# Editing an antibody Fv against a RelE/StbE family toxin

The target was a type II toxin-antitoxin system mRNA interferase toxin of the RelE/StbE family, from unclassified Candidatus Peregrinibacteria.

Target sequence: MLNIKYHRQFIKQFKKIPDEIQKKLIGLENIFQINPLEPRLRCKKLAGKLKNKYSFRITGEYRLIFEFISDKEALFLNIEHRKDIYKN

Starting Fv, numbered sequentially along each chain: VH: QVQLQQSGPDVVRPGVSVKISCKGSGYTFTYYPMHWVKQSHAKSLEWIGVIVPVDGITKYNQKFKGKAAITVDKSSSTAYLELARLTSEDSAIYYCASVRNRDYDVYWGQGTSVTVSS VL: DIVLTQSPATLSVTPGDSVSLSCRASQTISDYLHWYQQKSHESPRLLIKYASTLESGIPSRFSGSGSGTDFTLSINSVETEDFGMYFCQQTYDLPLTFGAGTKLELK

Here is the predicted structure of the unmutated complex.
Amino acid sequence: MLNIKYHRQFIKQFKKIPDEIQKKLIGLENIFQINPLEPRLRCKKLAGKLKNKYSFRITGEYRLIFEFISDKEALFLNIEHRKDIYKN
Amino acid sequence: QVQLQQSGPDVVRPGVSVKISCKGSGYTFTYYPMHWVKQSHAKSLEWIGVIVPVDGITKYNQKFKGKAAITVDKSSSTAYLELARLTSEDSAIYYCASVRNRDYDVYWGQGTSVTVSS
Amino acid sequence: DIVLTQSPATLSVTPGDSVSLSCRASQTISDYLHWYQQKSHESPRLLIKYASTLESGIPSRFSGSGSGTDFTLSINSVETEDFGMYFCQQTYDLPLTFGAGTKLELK
Repeated sequence: MLNIKYHRQFIKQFKKIPDEIQKKLIGLENIFQINPLEPRLRCKKLAGKLKNKYSFRITGEYRLIFEFISDKEALFLNIEHRKDIYKN
Repeated sequence: QVQLQQSGPDVVRPGVSVKISCKGSGYTFTYYPMHWVKQSHAKSLEWIGVIVPVDGITKYNQKFKGKAAITVDKSSSTAYLELARLTSEDSAIYYCASVRNRDYDVYWGQGTSVTVSS
Repeated sequence: DIVLTQSPATLSVTPGDSVSLSCRASQTISDYLHWYQQKSHESPRLLIKYASTLESGIPSRFSGSGSGTDFTLSINSVETEDFGMYFCQQTYDLPLTFGAGTKLELK
């Protein structure tokens, strides 16, 4: 089982997303803790300036960015929305 | 209100199997892990394992592999613990517990007494 | 497996006393330690999560401290409803494990 820590930015963003997305993320988080390799999560390793970061999909419009602190811990960094993808 | 309702007590003979149920209500059953815990006459608590209902992924305490099987029926929001080839060492109270959200919010069933007697 | 050692096994007190219960882990578990109360014929009740966070609805006379391997549950001014068993549990690594418990009883 993987333990999860939360970055302050993640906590702030979590409070602002729609309730439906919050509830879905809670469910996916529980799956992630038991099996981070679950295909439904669509976990993938990121490249470039996000080297050593990972993401998993919450919905078609939201994804979660995280990193592994250790083999026992992950840190949830932030939530990305589809519109924020276009700002770069 | 989150509620976990377990099946009633069982008195069984050695060598048979028992299946304990745990029905969840007041929450989205499929999104929260369900744990099973044994409490023996020595009052010690032992974690048996966990299931994530949405996909049926399980993890077991090695001590209970071959003894315990954890399953779910998503349509009835019910988790099951099956105990095989019972001996007197299996006499205990068995709890289900739902772990909710990242804040470690936990709800327990009322417990199911299993008594193995010859 | 991570072993949690609770001490004392039994603690006899008079209502109004302040007490401390110890839980020691066989390896570092960071802050992934939780405290439960269990009264006779009842399910465990979560008191403290993540070593020091008071669960919603739990009286403020309960508090937790510690990290790594040494953890303490404190009860300031014990009340009669506080008598029962107290267990620590770790969620750092599988299998999840519990201490053997401390019985808090009337002197």

All structures and binding outcomes described here were predicted by computer, not measured.

Design 1. Heavy-chain P33Y ranked lower than the starting Fv, which remained the working design. The proline, in CDR-H1, had rested against N30 on a target helix. The variant could not be placed reliably, so its contacts were unknown, but a bulky aromatic ring may have fitted this spot poorly.

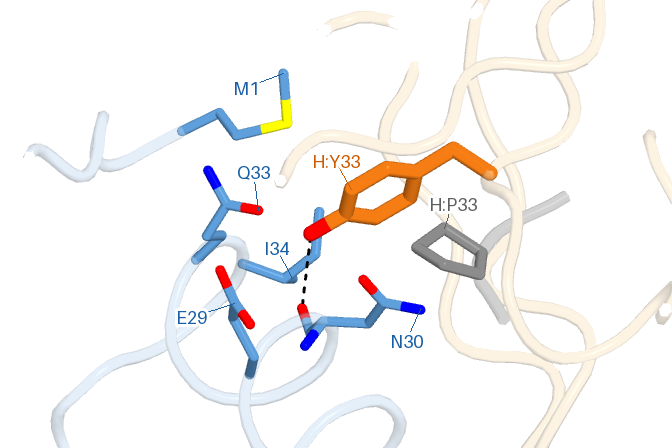
Heavy-chain P33Y near target N30, Q33 and I34, with the old side chain gray, the new one orange and target residues blue. Only one of the repeated predictions is pictured each time, with dashes for its possible hydrogen bonds; only those that persist from model to model count as bonds in the text.

Design 2. Heavy-chain V52M and R102S together brought a large predicted loss. V52 in CDR-H2 had touched target I34, and R102 in CDR-H3 had lain against target Y6. No dependable structure emerged. Methionine may have crowded the first contact, or serine may have been too short for the second.

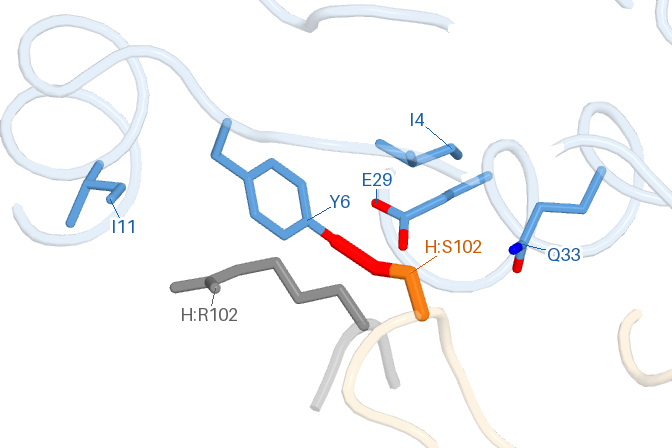
Heavy-chain R102S, with target Y6, E29 and Q33.

Design 3. With heavy-chain Y32S and K59R, the Fv was predicted to bind worse. Y32 in CDR-H1 had packed against target I26, whereas K59 in CDR-H2 had only grazed target I34. Removing the ring from a hydrophobic partner was a plausible cost, although the new binding geometry was uncertain and neither edit was tested alone.

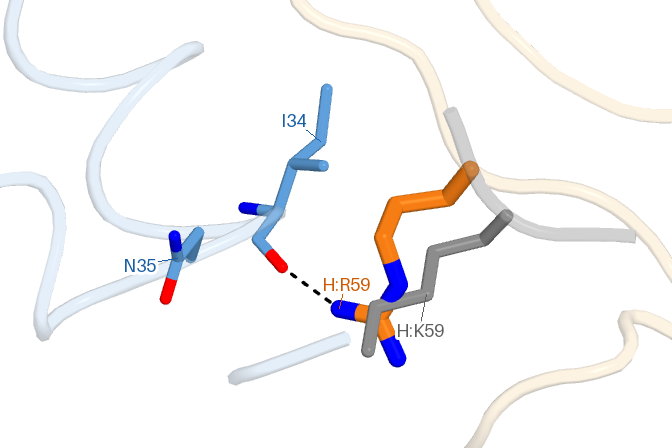
Heavy-chain K59R, with target I34 and N35.

Design 4. The single edit heavy-chain R102D ranked far lower. The complex was too uncertain to interpret, but aspartate lacks the long side chain that arginine had laid against target Y6. It also reversed the charge in the vicinity of target E29, which may have added repulsion.

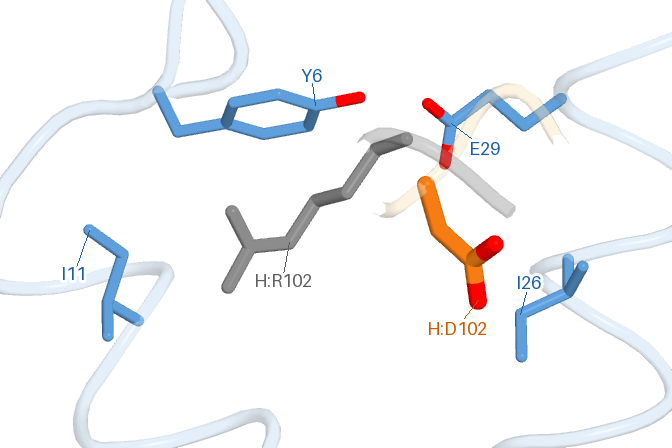
Heavy-chain R102D laid onto the earlier design's pose, with target Y6 and E29.

Design 5. A large predicted loss followed light-chain D31P and Y92R. D31 in CDR-L1 had formed a salt bridge with target K5, while Y92 in CDR-L3 had contacted target K72 and made a backbone hydrogen bond to target N3. The new contacts could not be established. Removing an acid and adding a base probably suited these lysines poorly, and proline may also have strained its loop.

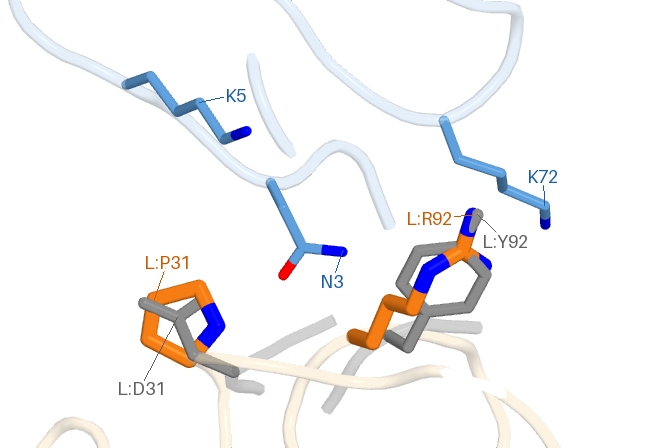
Light-chain D31P and Y92R, with target N3, K5 and K72.

Design 6. Heavy-chain R102V was predicted to bind worse, and it gave no trustworthy pose. The loss was milder than with aspartate, consistent with valine carrying no negative charge. Even so, a short hydrophobic side chain apparently could not replace arginine's reach or charge beside target Y6.

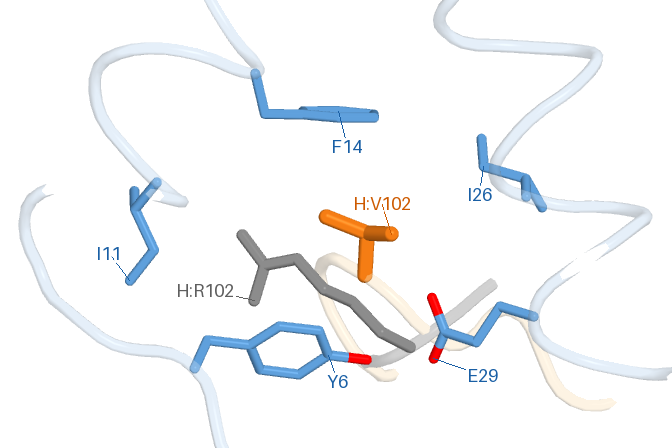
Heavy-chain R102V, with target Y6, F14 and E29.

Design 7. Heavy-chain V54Y combined with light-chain Y32Q ranked lower. The CDR-H2 valine had touched target I31. The CDR-L1 tyrosine had covered target strand residues N3, K5 and E73 and hydrogen-bonded to E73. With the variant's placement unresolved, either extra bulk at the helix or loss of the flat ring over the strands could have been responsible.

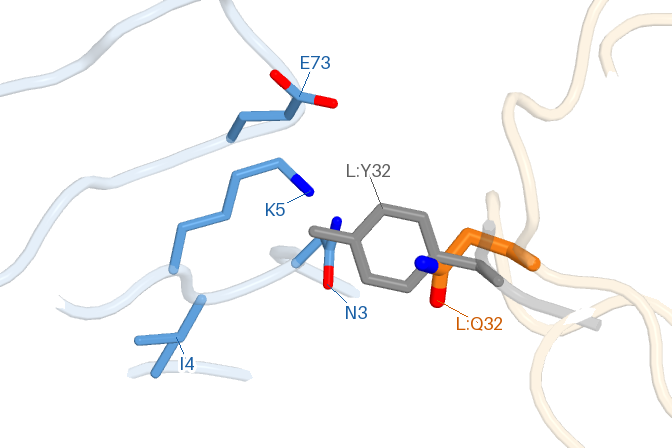
Light-chain Y32Q, with target N3, K5 and E73.

Design 8. Heavy-chain V50G and D55N, both in CDR-H2, were predicted to bind far worse. V50 had packed against target I34, and D55 had formed a salt bridge with target R40 while lying near the like-charged E38. Glycine removed a hydrophobic side chain and asparagine a charge, but the uncertain model could not show which mattered. The starting Fv was still the working design.

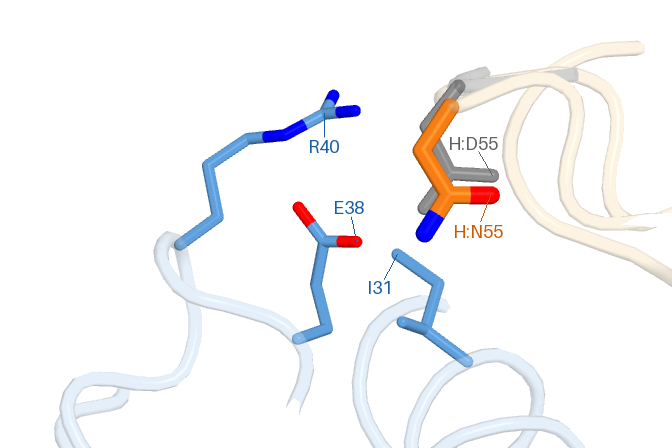
Heavy-chain D55N laid onto the earlier design's pose, with target I31, E38 and R40.

Design 9. Heavy-chain P33K ranked higher and became the working design. Proline had only rested on target N30, whereas lysine hydrogen-bonded to target N30 and Q33 and packed against N30 and I34. Its slender, flexible chain and terminal amine seemed to suit this partly polar helix surface better than tyrosine had. Elsewhere in the heavy chain, N101 gained contact with target Q33 and R102 a salt bridge with target E29, while Y32 lost contact with target I26.

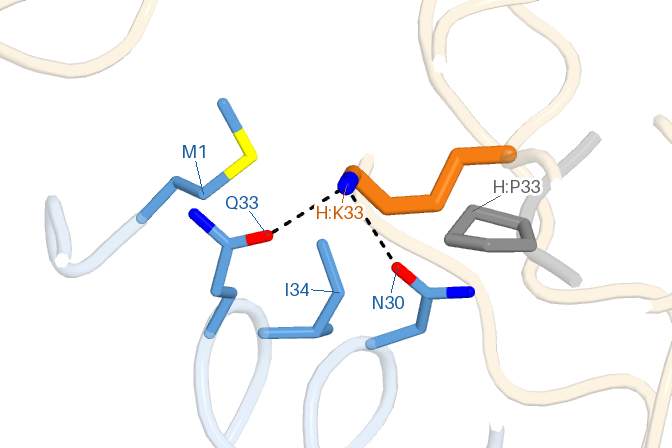
Heavy-chain P33K, with target N30, Q33 and I34.

Design 10. Heavy-chain D55N alone left the ranking about the same and was not kept. Asparagine retained the contact with target I31 but lost the packing and salt bridge with target R40, suggesting that the bridge contributed little overall. This cast suspicion on heavy-chain V50G in design 8, although the working design had since changed.

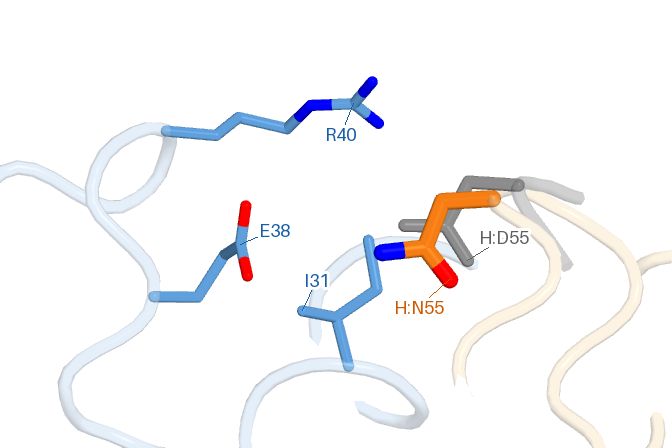
Heavy-chain D55N, with target I31, E38 and R40.

Design 11. Heavy-chain I57H, in CDR-H2, made no appreciable difference to predicted binding and was set aside. Isoleucine had packed against target I34, while histidine merely brushed target I34 and E38. The bridge from heavy-chain D55 to target R40 also disappeared, again without evident cost.

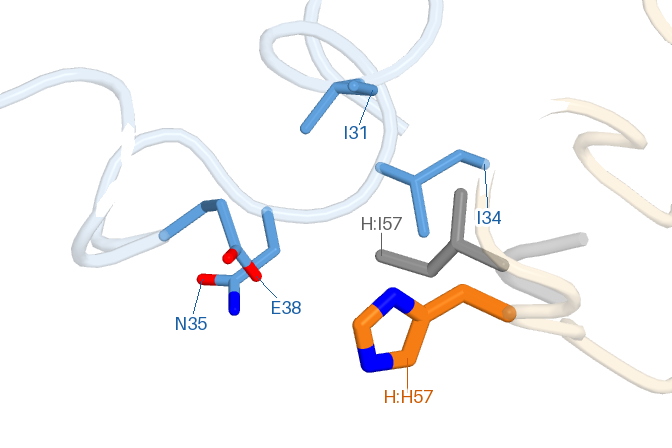
Heavy-chain I57H, with target I34 and E38.

Design 12. Light-chain S30K produced a predicted gain and was carried forward. The CDR-L1 serine had scarcely reached target E73, but lysine packed against it and formed a salt bridge. Added length and a complementary charge probably explained the gain, which came despite a lost contact between heavy-chain V54 and target I31.

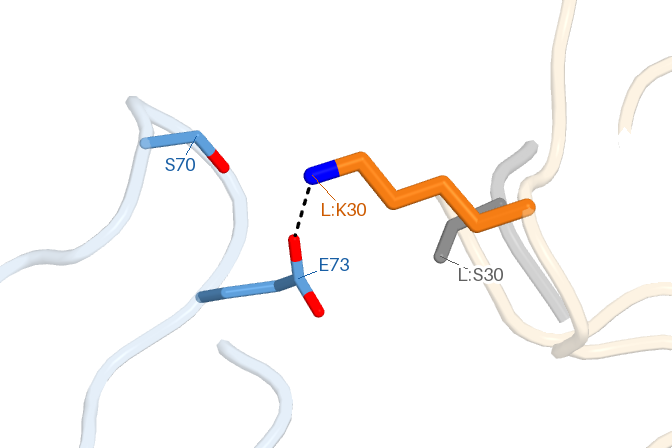
Light-chain S30K, with target S70 and E73.

Design 13. Heavy-chain I57H and D103N together were predicted to bind better, and both entered the working design. Histidine again loosened the contact with target I34, and position 103 in CDR-H3 had no consistent target contact before or after. These contacts did not explain the gain. However, heavy-chain N101 acquired a hydrogen bond to the backbone of target I4, so the loop may have settled differently. The earlier neutrality of I57H hinted at an indirect role for D103N, which was never tested alone.

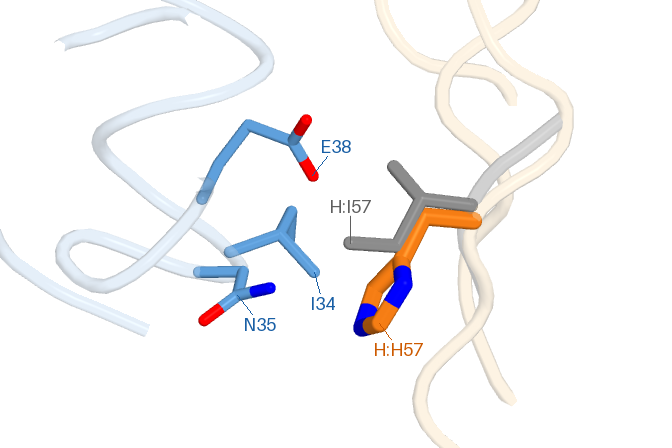
Heavy-chain I57H, with target I34, N35 and E38.

Design 14. Heavy-chain N101Y with light-chain Y92E ranked far lower and was discarded. The asparagine had hydrogen-bonded to target Y6, Q33 and the I4 backbone, and the light-chain tyrosine had engaged target N3 and K72. No reliable arrangement was found for the variant, so disruption at either site was possible.

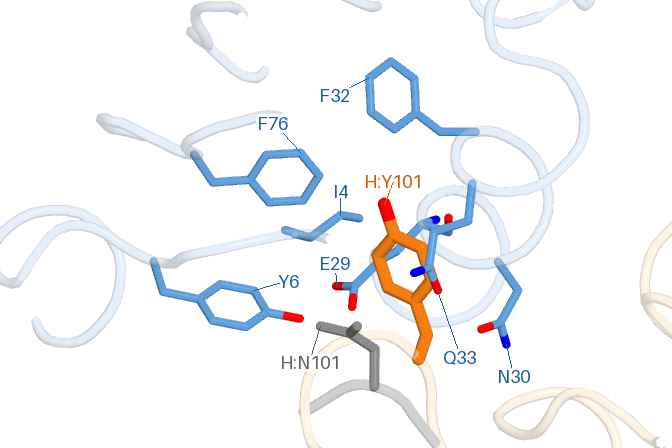
Heavy-chain N101Y laid onto the earlier design's pose, with target I4, Y6 and Q33.

Design 15. Light-chain Y92M and L94H, both in CDR-L3, gave a predicted loss and were dropped. Methionine preserved the backbone hydrogen bond to target N3 and the contact with target K72, and histidine touched target M1 as leucine had. Yet heavy-chain K33 lost its own contact with target M1 and its hydrogen bond to target N30, suggesting that the cost was partly indirect.

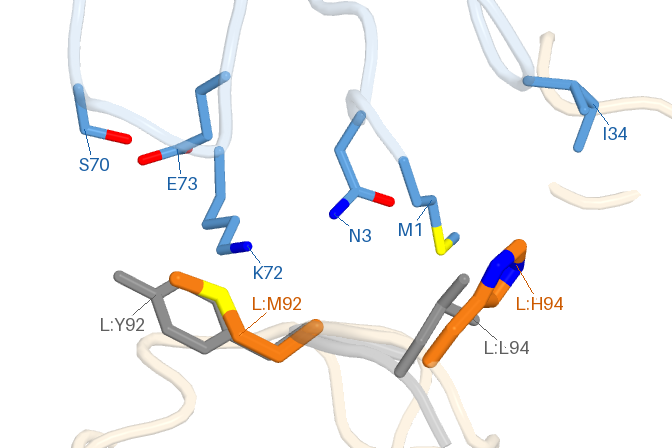
Light-chain Y92M and L94H, with target M1, N3 and K72.

Design 16. Heavy-chain N101Y alone was predicted to bind far worse and was not kept. Tyrosine contacted target M1 but made none of asparagine's hydrogen bonds to target I4, Y6 and Q33. A compact amide, able to both donate and accept such bonds, apparently fitted where a large ring could not. This edit could by itself have accounted for the loss in design 14.

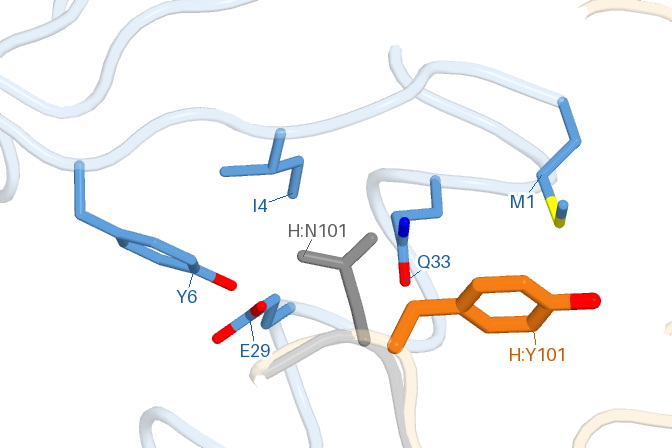
Heavy-chain N101Y, with target M1, I4, Y6 and Q33.

The best overall was design 13, carrying heavy-chain P33K, I57H and D103N and light-chain S30K. It ranked far higher than the starting Fv, and its interface was modelled with moderate confidence.

Final sequence: VH: QVQLQQSGPDVVRPGVSVKISCKGSGYTFTYYKMHWVKQSHAKSLEWIGVIVPVDGHTKYNQKFKGKAAITVDKSSSTAYLELARLTSEDSAIYYCASVRNRNYDVYWGQGTSVTVSS VL: DIVLTQSPATLSVTPGDSVSLSCRASQTIKDYLHWYQQKSHESPRLLIKYASTLESGIPSRFSGSGSGTDFTLSINSVETEDFGMYFCQQTYDLPLTFGAGTKLELK

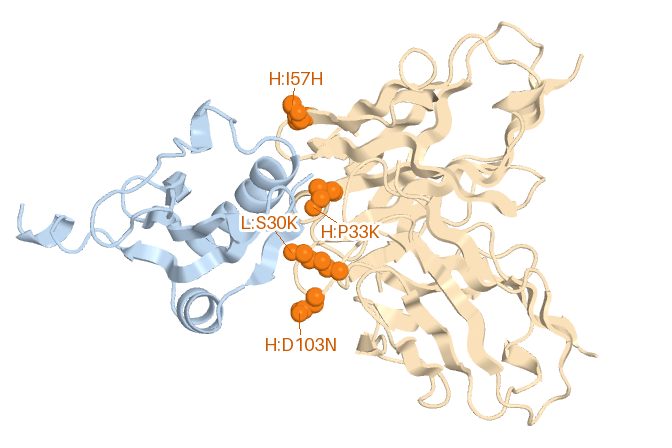
The final complex, with the target pale blue, the binder pale orange and side chains that differ from the start as orange spheres.

Against this target, the predictions favored three side chains in the heavy chain: lysine at 33 for target N30, Q33 and I34, compact asparagine at 101 for target I4, Y6 and Q33, and arginine at 102 for target Y6, F14 and E29. In the light chain, they favored lysine at 30 opposite target E73.

Paired edits gave less direct support for keeping heavy-chain V50 and V52 as small hydrophobic residues, light-chain D31 and Y32 as an acid and a ring against the target strands, and light-chain Y92 and L94 beside target K72 and M1. Heavy-chain positions 55 and 57 tolerated asparagine and histidine, respectively. The clearest things to avoid, by these predictions, were tyrosine at heavy-chain 33 or 101 and a short side chain, especially an acidic one, at heavy-chain 102.